Fitting a nanobody to a greasy, acidic patch on RsbW

The site on the bacterial serine-protein kinase RsbW poses an awkward chemical problem. Its helices put leucines, valines and a tyrosine close to a run of glutamates, so a binder has to cover hydrophobic surface without stranding carboxylates away from water. Every structure and binding effect described here was computed, and none was measured.

Target sequence: MEEIFCEKKIFDAQLVNLYPILIWIKERAYKYFPQKDLEKIELATEEAIVNIIKHAYRKTKGKIEIEILVDKKHFHLTFKDKGPKFNPLSVRKKVDETKSLKKRKEGGLGIFLIFECVDEVKYIRKDPYNILTLQKKRNPMY

Starting nanobody (VHH): QVQLVESGGGLVQPGRSLRLSCAASGYPVRPYRMAWYRQAPGKQRELVASISILGYTRYADSVKGRFTISRDNGKNTVYLQMNSLKPEDTAVYYCNVAYIDYWGQGTQVTVSS

Here is the predicted structure of the unmutated complex.
Amino acid sequence: MEEIFCEKKIFDAQLVNLYPILIWIKERAYKYFPQKDLEKIELATEEAIVNIIKHAYRKTKGKIEIEILVDKKHFHLTFKDKGPKFNPLSVRKKVDETKSLKKRKEGGLGIFLIFECVDEVKYIRKDPYNILTLQKKRNPMY
Amino acid sequence: QVQLVESGGGLVQPGRSLRLSCAASGYPVRPYRMAWYRQAPGKQRELVASISILGYTRYADSVKGRFTISRDNGKNTVYLQMNSLKPEDTAVYYCNVAYIDYWGQGTQVTVSS
């Protein structure tokens, strides 16, 4: 509602850019969260970006626009890509989280980690864009 | 192609230490989320420790305070320092890089009198 901070940046959708993206986000989130919450933001961001790379840009090149928005109560991360329509929330959302976490050998726990790391996840398709928003409540002591 | 080579296992007495290494090749020299898993005979493979892209570490309850995961990003190498080893730590230990469905042969750790 009342915006304190907003910044956007565009990155090439490649795994080699995970580290720079995560640093860029951490530098803008660190004063709002204790370390355990920064770890959750890192994991959620990593899984969101990997999802976009794998599903929006499987064998093609593309970009991800990332917006950081901070207000008095919440920290928002919005990921925007021009890939084919793909709602990551529809994948294995019905599977037991405990069972999914125990089956790491199958290589596919990513989207469920997002739900453990943030308070709200929203997906919108607004052609030609997929728009994924992660929302985390700010720690009242920060 | 990504290759993961685990090493440093062996036979040790309870209370002793071992240091495992995992070298990753075929990937750009950049930090990735990496983890150690272990599998004892007749049991499912379980997470032991992980280190995030930004360096945050997590541990299974059974190894907290005894094991330490670390990473040398310049060499794409992850380590597991295992102190105060117990017989229940006996297993084949595997490392893994997130997003890659590749598992090497692992390295055997046996803790026995």

Numbering runs sequentially along each chain, with no antibody scheme applied. In the starting model, the binder's CDR2 laid Ile53 and Leu54 against the target's Tyr19 and Leu22, hydrogen bonded to Glu42 through Ser52 and the backbone, and set Tyr56 beside Gln35 and Glu39. Arg33 in CDR1 paired with the target's Glu46 and Glu47, while Tyr99 in CDR3 met Leu18, Glu46 and Val50. Each design was built on the best one so far, the incumbent, and compared with it.

The first design combined P31N in CDR1 with I53Y in CDR2, and binding was predicted to improve. Asn31 lay against the target's Tyr19, as proline had. Tyr53 kept isoleucine's contacts with Leu18, Tyr19, Leu22 and Glu46, and its backbone hydrogen bond to Glu42. The binder shifted, bringing its Tyr56 onto the target's Leu38 and its Tyr99 from Leu18 to Leu15, while giving up Tyr56's hydrogen bond to Lys26 and Arg33's packing on Glu46. A broad ring may have filled the space better, but this design could not divide the credit between the substitutions. Both were carried forward.

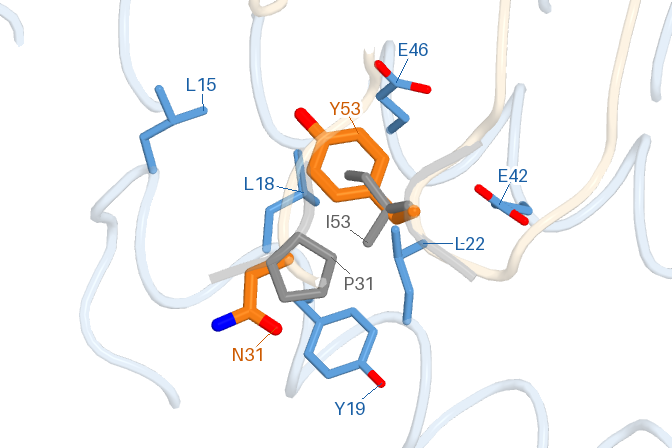
I53Y and P31N near the target's Leu18, Tyr19, Leu22 and Glu46, with old side chains in gray, new ones in orange and target residues in blue. These views use one predicted model apiece and draw its polar contacts as dashes; the text goes by what most predictions agree on, which may be fewer bonds.

Y53Q was expected to weaken binding. Glutamine kept the backbone bond to Glu42 but packed only on Leu22, letting go of Leu18, Tyr19 and Glu46. The binder moved, and although its Tyr32 found the target's Leu15, Asn31 lost its contact with Tyr19. A narrow polar side chain was probably a poor cover for this hydrophobic surface, and Tyr53 stayed.

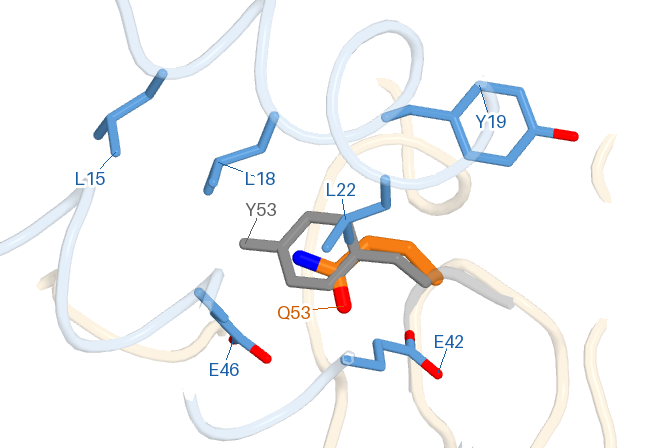
Y53Q with the target's Leu18, Tyr19, Leu22 and Glu46.

Carrying R58F in CDR2, the binder was predicted to interact far more weakly than the incumbent. Arg58 had only grazed the target's Glu39, yet with phenylalanine there the model gave no reliable complex. Losing a positive charge near an acidic surface may have mattered, though so faint a contact hardly explained the size of the drop.

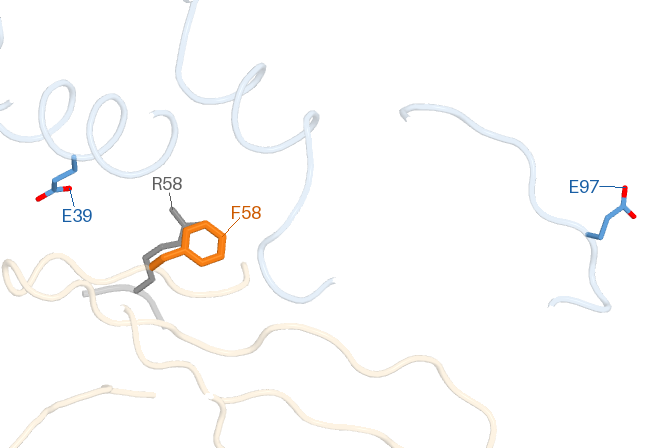
R58F with the target's Glu39 and Glu97.

With S52N and T57M installed in CDR2, the nanobody was modelled as a much inferior binder. Ser52 had hydrogen bonded to the target's Glu42, and Thr57 had only brushed Glu39. The variant had no trustworthy placement. Asparagine may have been too long to reproduce the serine's bond, but methionine could also have been responsible.

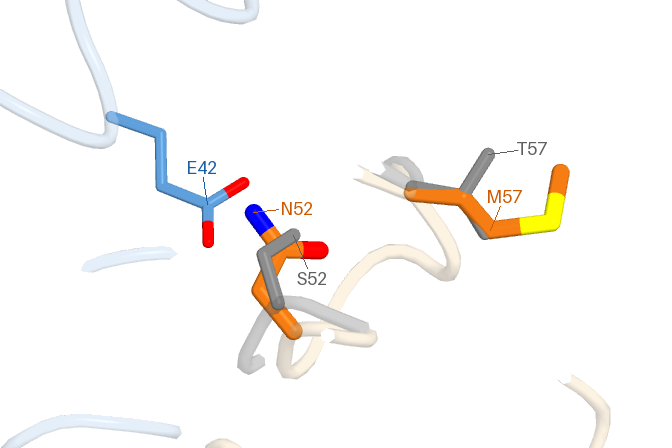
S52N and T57M, laid onto the earlier design's pose, with the target's Glu42.

For L54P, also in CDR2, predicted affinity fell far below the incumbent's. Leu54 had packed against the target's Tyr19, Leu22, Ile23, Lys26 and Glu42, and its backbone had hydrogen bonded to Glu42. With proline, no convincing binding mode emerged. Proline has less reach, lacks a backbone NH and restricts the loop's shape, any of which could have been costly.

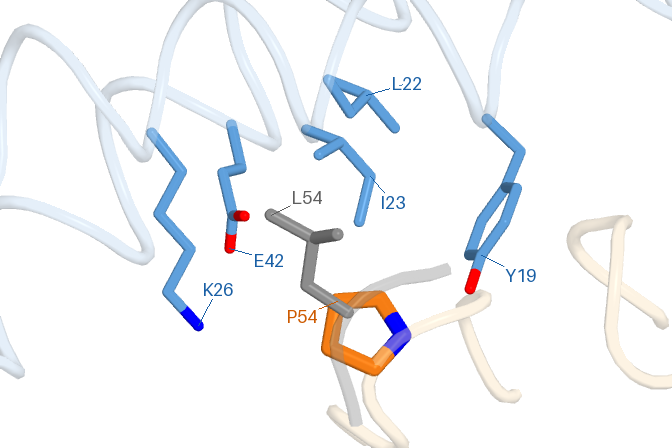
L54P with the target's Tyr19, Leu22, Ile23, Lys26 and Glu42.

Checked in silico, Y53L looked like a downgrade. Leucine still covered the target's Leu18, Tyr19 and Leu22 and kept the backbone bond, but no longer reached Glu46. The binder's Tyr56 regained its bond to Lys26 but left Leu38, and Asn31 and Tyr99 came off Tyr19 and Leu15. Hydrophobicity alone apparently could not stand in for tyrosine's size and shape.

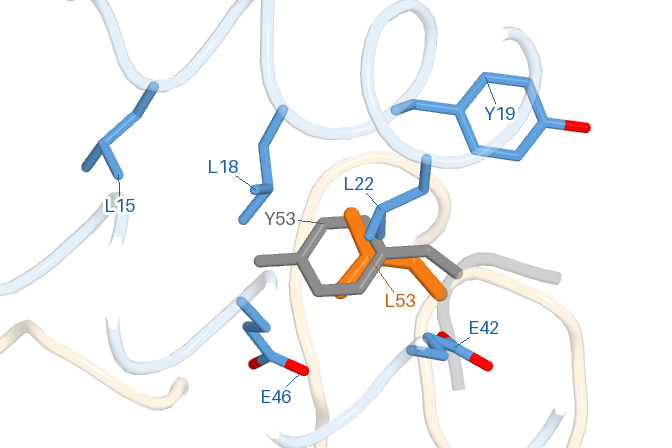
Y53L with the target's Leu18, Tyr19, Leu22 and Glu46.

Binding-wise, the Y53H variant was predicted to be severely impaired. Histidine held on to the target's Leu18, Leu22, Glu46 and Glu42 but lost Tyr19, and the binder's Tyr56 slipped off Leu38. A smaller, more polar ring may have suited the leucines poorly. Still, glutamine had lost more contacts and suffered less, so contacts alone did not account for the severity.

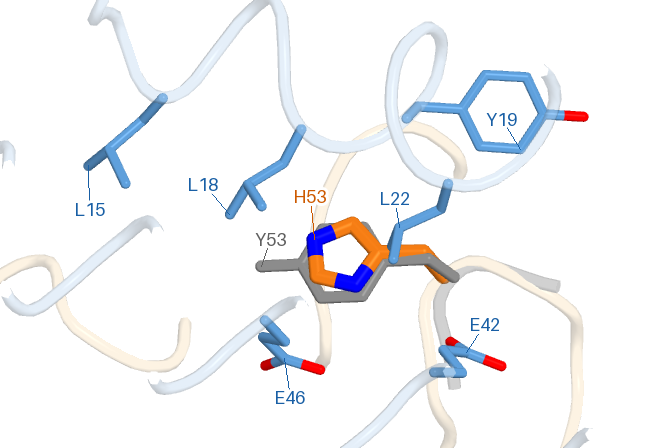
Y53H with the target's Leu18, Tyr19, Leu22 and Glu46.

Y53R was expected to weaken binding greatly. Where tyrosine had bridged the hydrophobic patch and Glu46, arginine left the model without a dependable complex. Despite the nearby glutamates, the likely difficulty was seating a charged group against the target's Leu18 and Leu22. The incumbent was still the P31N and I53Y design.

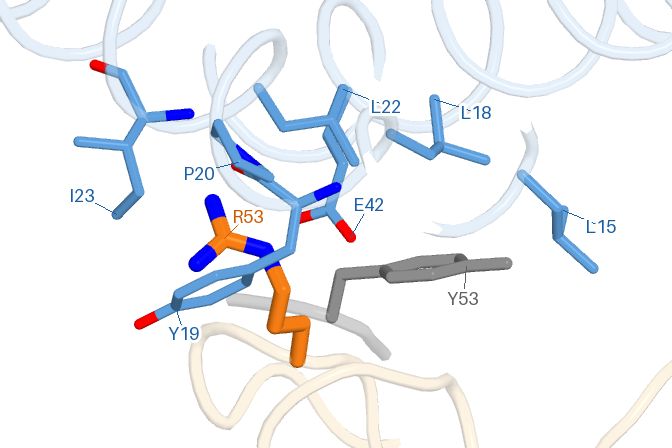
Y53R, laid onto the earlier design's pose, with the target's Leu18, Tyr19, Leu22 and Glu42.

Carrying Y56F in CDR2, the binder formed a stronger predicted interaction than the incumbent. Tyr56 had by then been hydrogen bonding to the target's Gln35 while packing on Leu38, Glu39 and Glu42. Phenylalanine kept that packing and simply lay against Gln35. Elsewhere, the binder's Arg33 gained a salt bridge to Glu42 and Tyr53 a hydrogen bond to Glu46. Dropping the hydroxyl may have let the ring settle and tightened the neighbouring polar contacts, so a hydrogen bond seen in a model is not necessarily worth keeping. This became the incumbent.

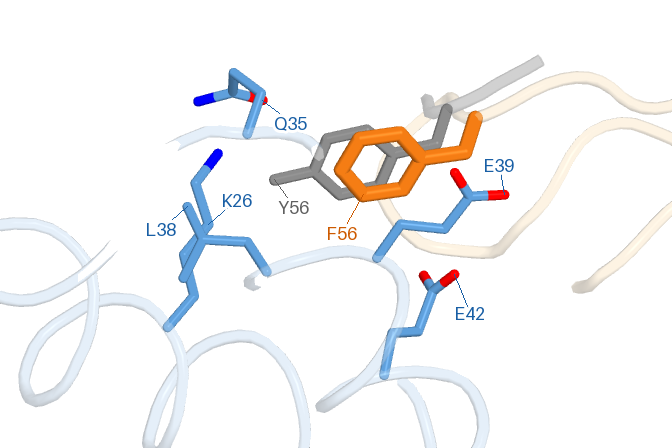
Y56F with the target's Gln35, Leu38, Glu39 and Glu42.

With F56L installed, the nanobody was predicted to be a far poorer binder. Leucine kept the target's Glu39 and found Leu43, but abandoned Gln35, Leu38 and Glu42. The newly gained bonds of Arg33 and Tyr53 vanished, as did a salt bridge that Arg58 made to Glu39 in the incumbent. This suggested that a flat ring at position 56 helped hold the surrounding polar contacts in register.

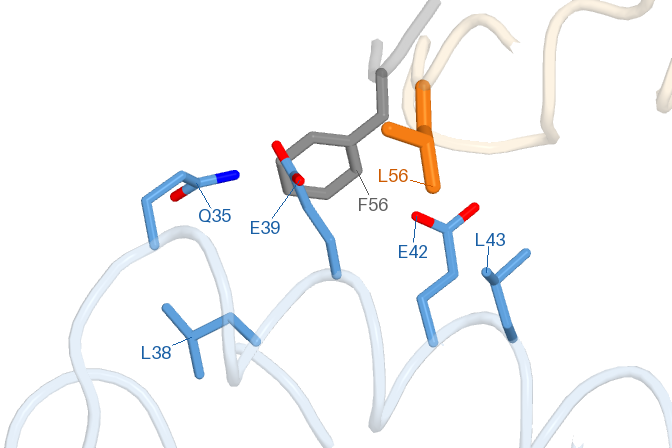
F56L with the target's Gln35, Leu38, Glu39, Glu42 and Leu43.

For R33Y in CDR1 together with Y59E in CDR2, computed affinity was greatly diminished. Arg33 had formed salt bridges with the target's Glu42 and Glu46, whereas Tyr59 had no lasting contact, and the variant could not be placed with confidence. Losing the bridges was the obvious suspect, but the pair also added a negative charge, and neither substitution was tested alone.

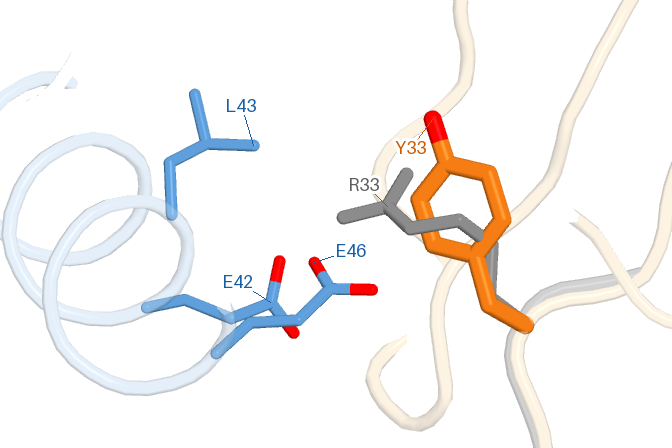
R33Y, laid onto the earlier design's pose, with the target's Glu42, Leu43 and Glu46.

Y53I, which restored the starting residue, looked like a downgrade in silico. Isoleucine packed on the target's Leu18, Tyr19 and Leu22 and showed the backbone bond to Glu42, but lost both the packing and the hydrogen bond to Glu46. The binder's Arg33 also lost its bridge to Glu42. Since Asn31 was still present, this isolated a predicted advantage for tyrosine over isoleucine, at least alongside Phe56.

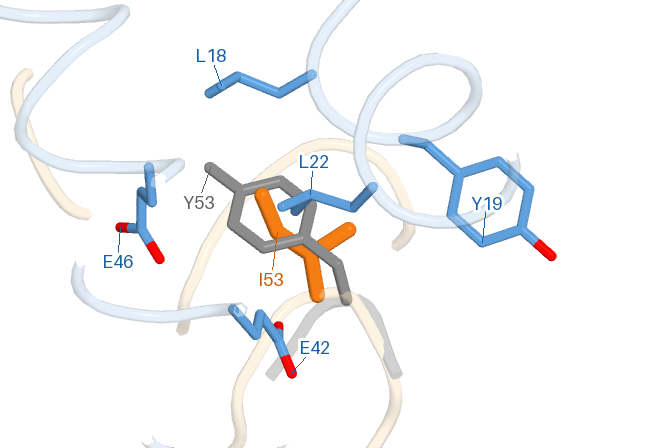
Y53I with the target's Leu18, Tyr19, Leu22, Glu42 and Glu46.

Binding-wise, the variant with S52T in CDR2 and Y99G in CDR3 was modelled as heavily impaired. Ser52 had bonded to the target's Glu42, and Tyr99 had packed on Leu15, Glu46 and Val50 while hydrogen bonding to Glu46. No credible complex remained. Glycine removed that whole side chain, and threonine kept a hydroxyl but added a possibly crowding methyl, so the blame could not be assigned.

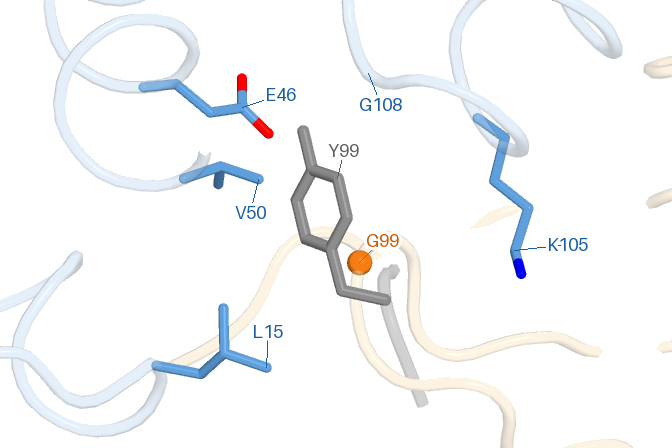
Y99G, laid onto the earlier design's pose, with the target's Leu15, Glu46 and Val50.

Y53V was expected to weaken binding sharply. Valine packed only on the target's Tyr19 and Leu22, missing Leu18 and Glu46, and the bridge from the binder's Arg33 to Glu42 went too. A new hydrogen bond from Tyr99 to Glu47 did not compensate. The drop was larger than with isoleucine, consistent with a shorter side chain leaving more of the patch uncovered.

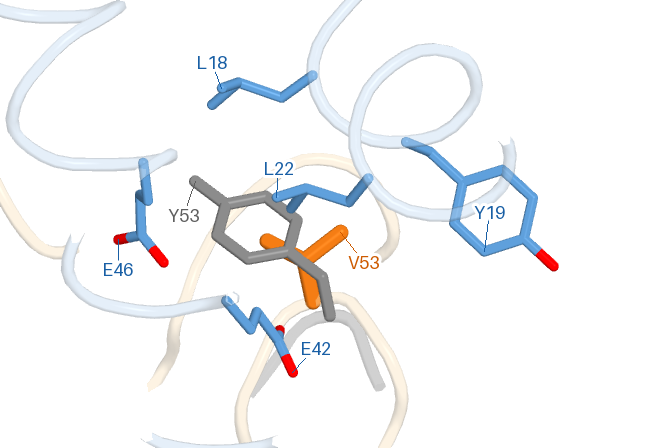
Y53V with the target's Leu18, Tyr19, Leu22, Glu42 and Glu46.

Carrying both Y53L and F56L, the binder had a far weaker predicted interaction than the incumbent. Leu53 retained the hydrophobic patch but lost the target's Glu46, and Leu56 touched only Glu39. The binder shifted, breaking the salt bridges from its Arg33 to Glu42 and its Arg58 to Glu39. Each leucine had already fared poorly alone, and combining them offered no rescue.

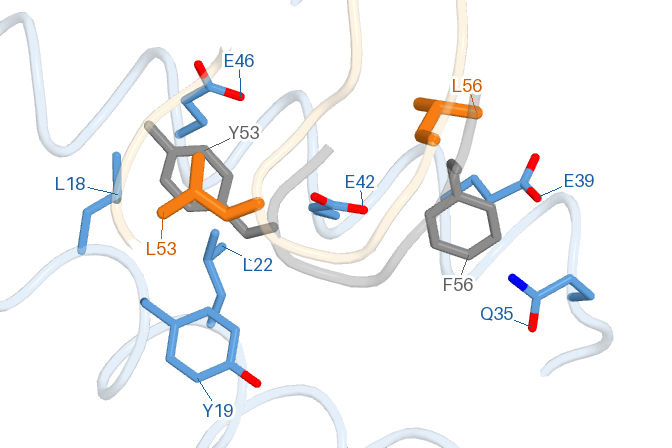
Y53L and F56L with the target's Leu18, Tyr19, Leu22, Glu39 and Glu46.

With L54I installed, the nanobody was predicted to be a much worse binder. Isoleucine touched the same target residues as leucine, namely Leu22, Ile23, Lys26 and Glu42, and kept the backbone bond. The visible losses lay elsewhere, between the binder's Asn31 and Tyr19 and its Arg33 and Glu42. Branching next to the backbone may have strained the loop, but the contacts explained little of so large an effect.

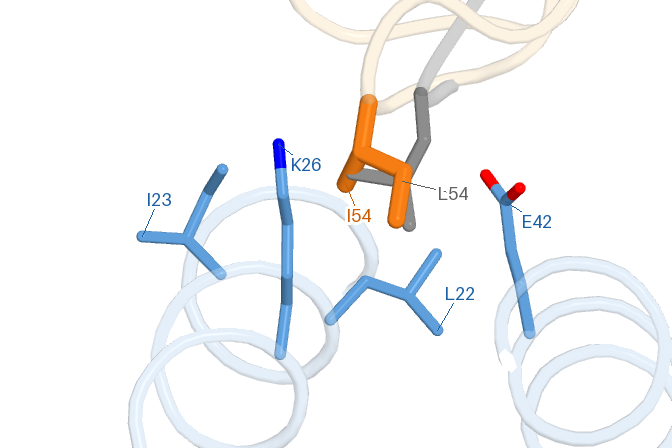
L54I with the target's Leu22, Ile23, Lys26 and Glu42.

For F56E, predicted affinity dropped far below the incumbent's. The phenyl ring had rested on the target's Gln35, Leu38, Glu39 and Glu42, and with glutamate the model found no reliable way to seat the binder. Removing the ring and placing a carboxylate beside the target's own probably combined lost packing with charge repulsion.

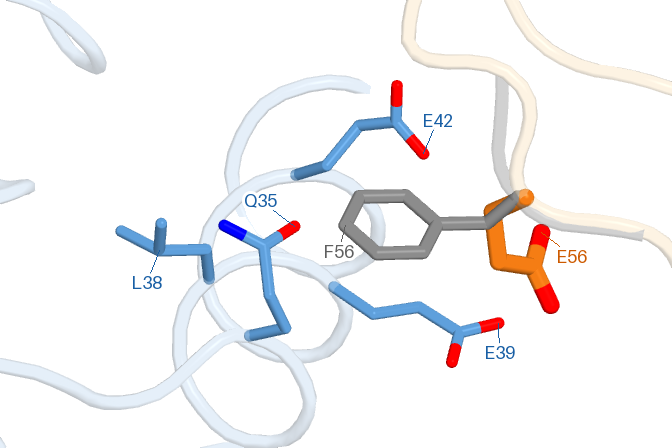
F56E with the target's Gln35, Leu38, Glu39 and Glu42.

The best design overall carried P31N, I53Y and Y56F. It was predicted to bind far better than the starting nanobody, with a confidently modelled interface.

Final sequence: QVQLVESGGGLVQPGRSLRLSCAASGYPVRNYRMAWYRQAPGKQRELVASISYLGFTRYADSVKGRFTISRDNGKNTVYLQMNSLKPEDTAVYYCNVAYIDYWGQGTQVTVSS

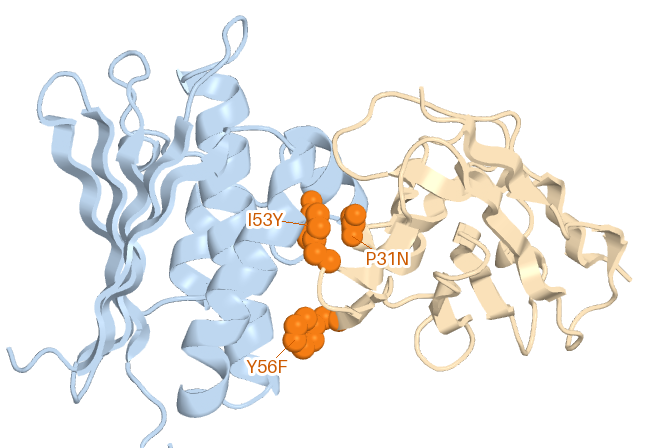
The whole final complex, with the target in pale blue, the binder in pale orange and the side chains that differ from the start as orange spheres.

For this target, the predictions favor a CDR2 with closely matched shapes. Binder position 53 did best with tyrosine, whose ring covered the target's Leu18, Tyr19 and Leu22 and whose hydroxyl could serve Glu46. Position 54 favored leucine against Leu22 and Ile23, with a backbone free to bond to Glu42. Position 56 favored a plain phenyl ring across Gln35, Leu38, Glu39 and Glu42.

Around that core, the models favor keeping the binder's Arg58 opposite Glu39. Arg33, Ser52 and Tyr99 also looked worth keeping as partners for Glu42 and Glu46, though they were only changed in pairs, and the contribution of Asn31 was never isolated. The predictions argue against aliphatic, smaller polar or charged replacements at 53, proline or isoleucine at 54, leucine or an acid at 56, and giving up positive charge that faces the target's glutamates.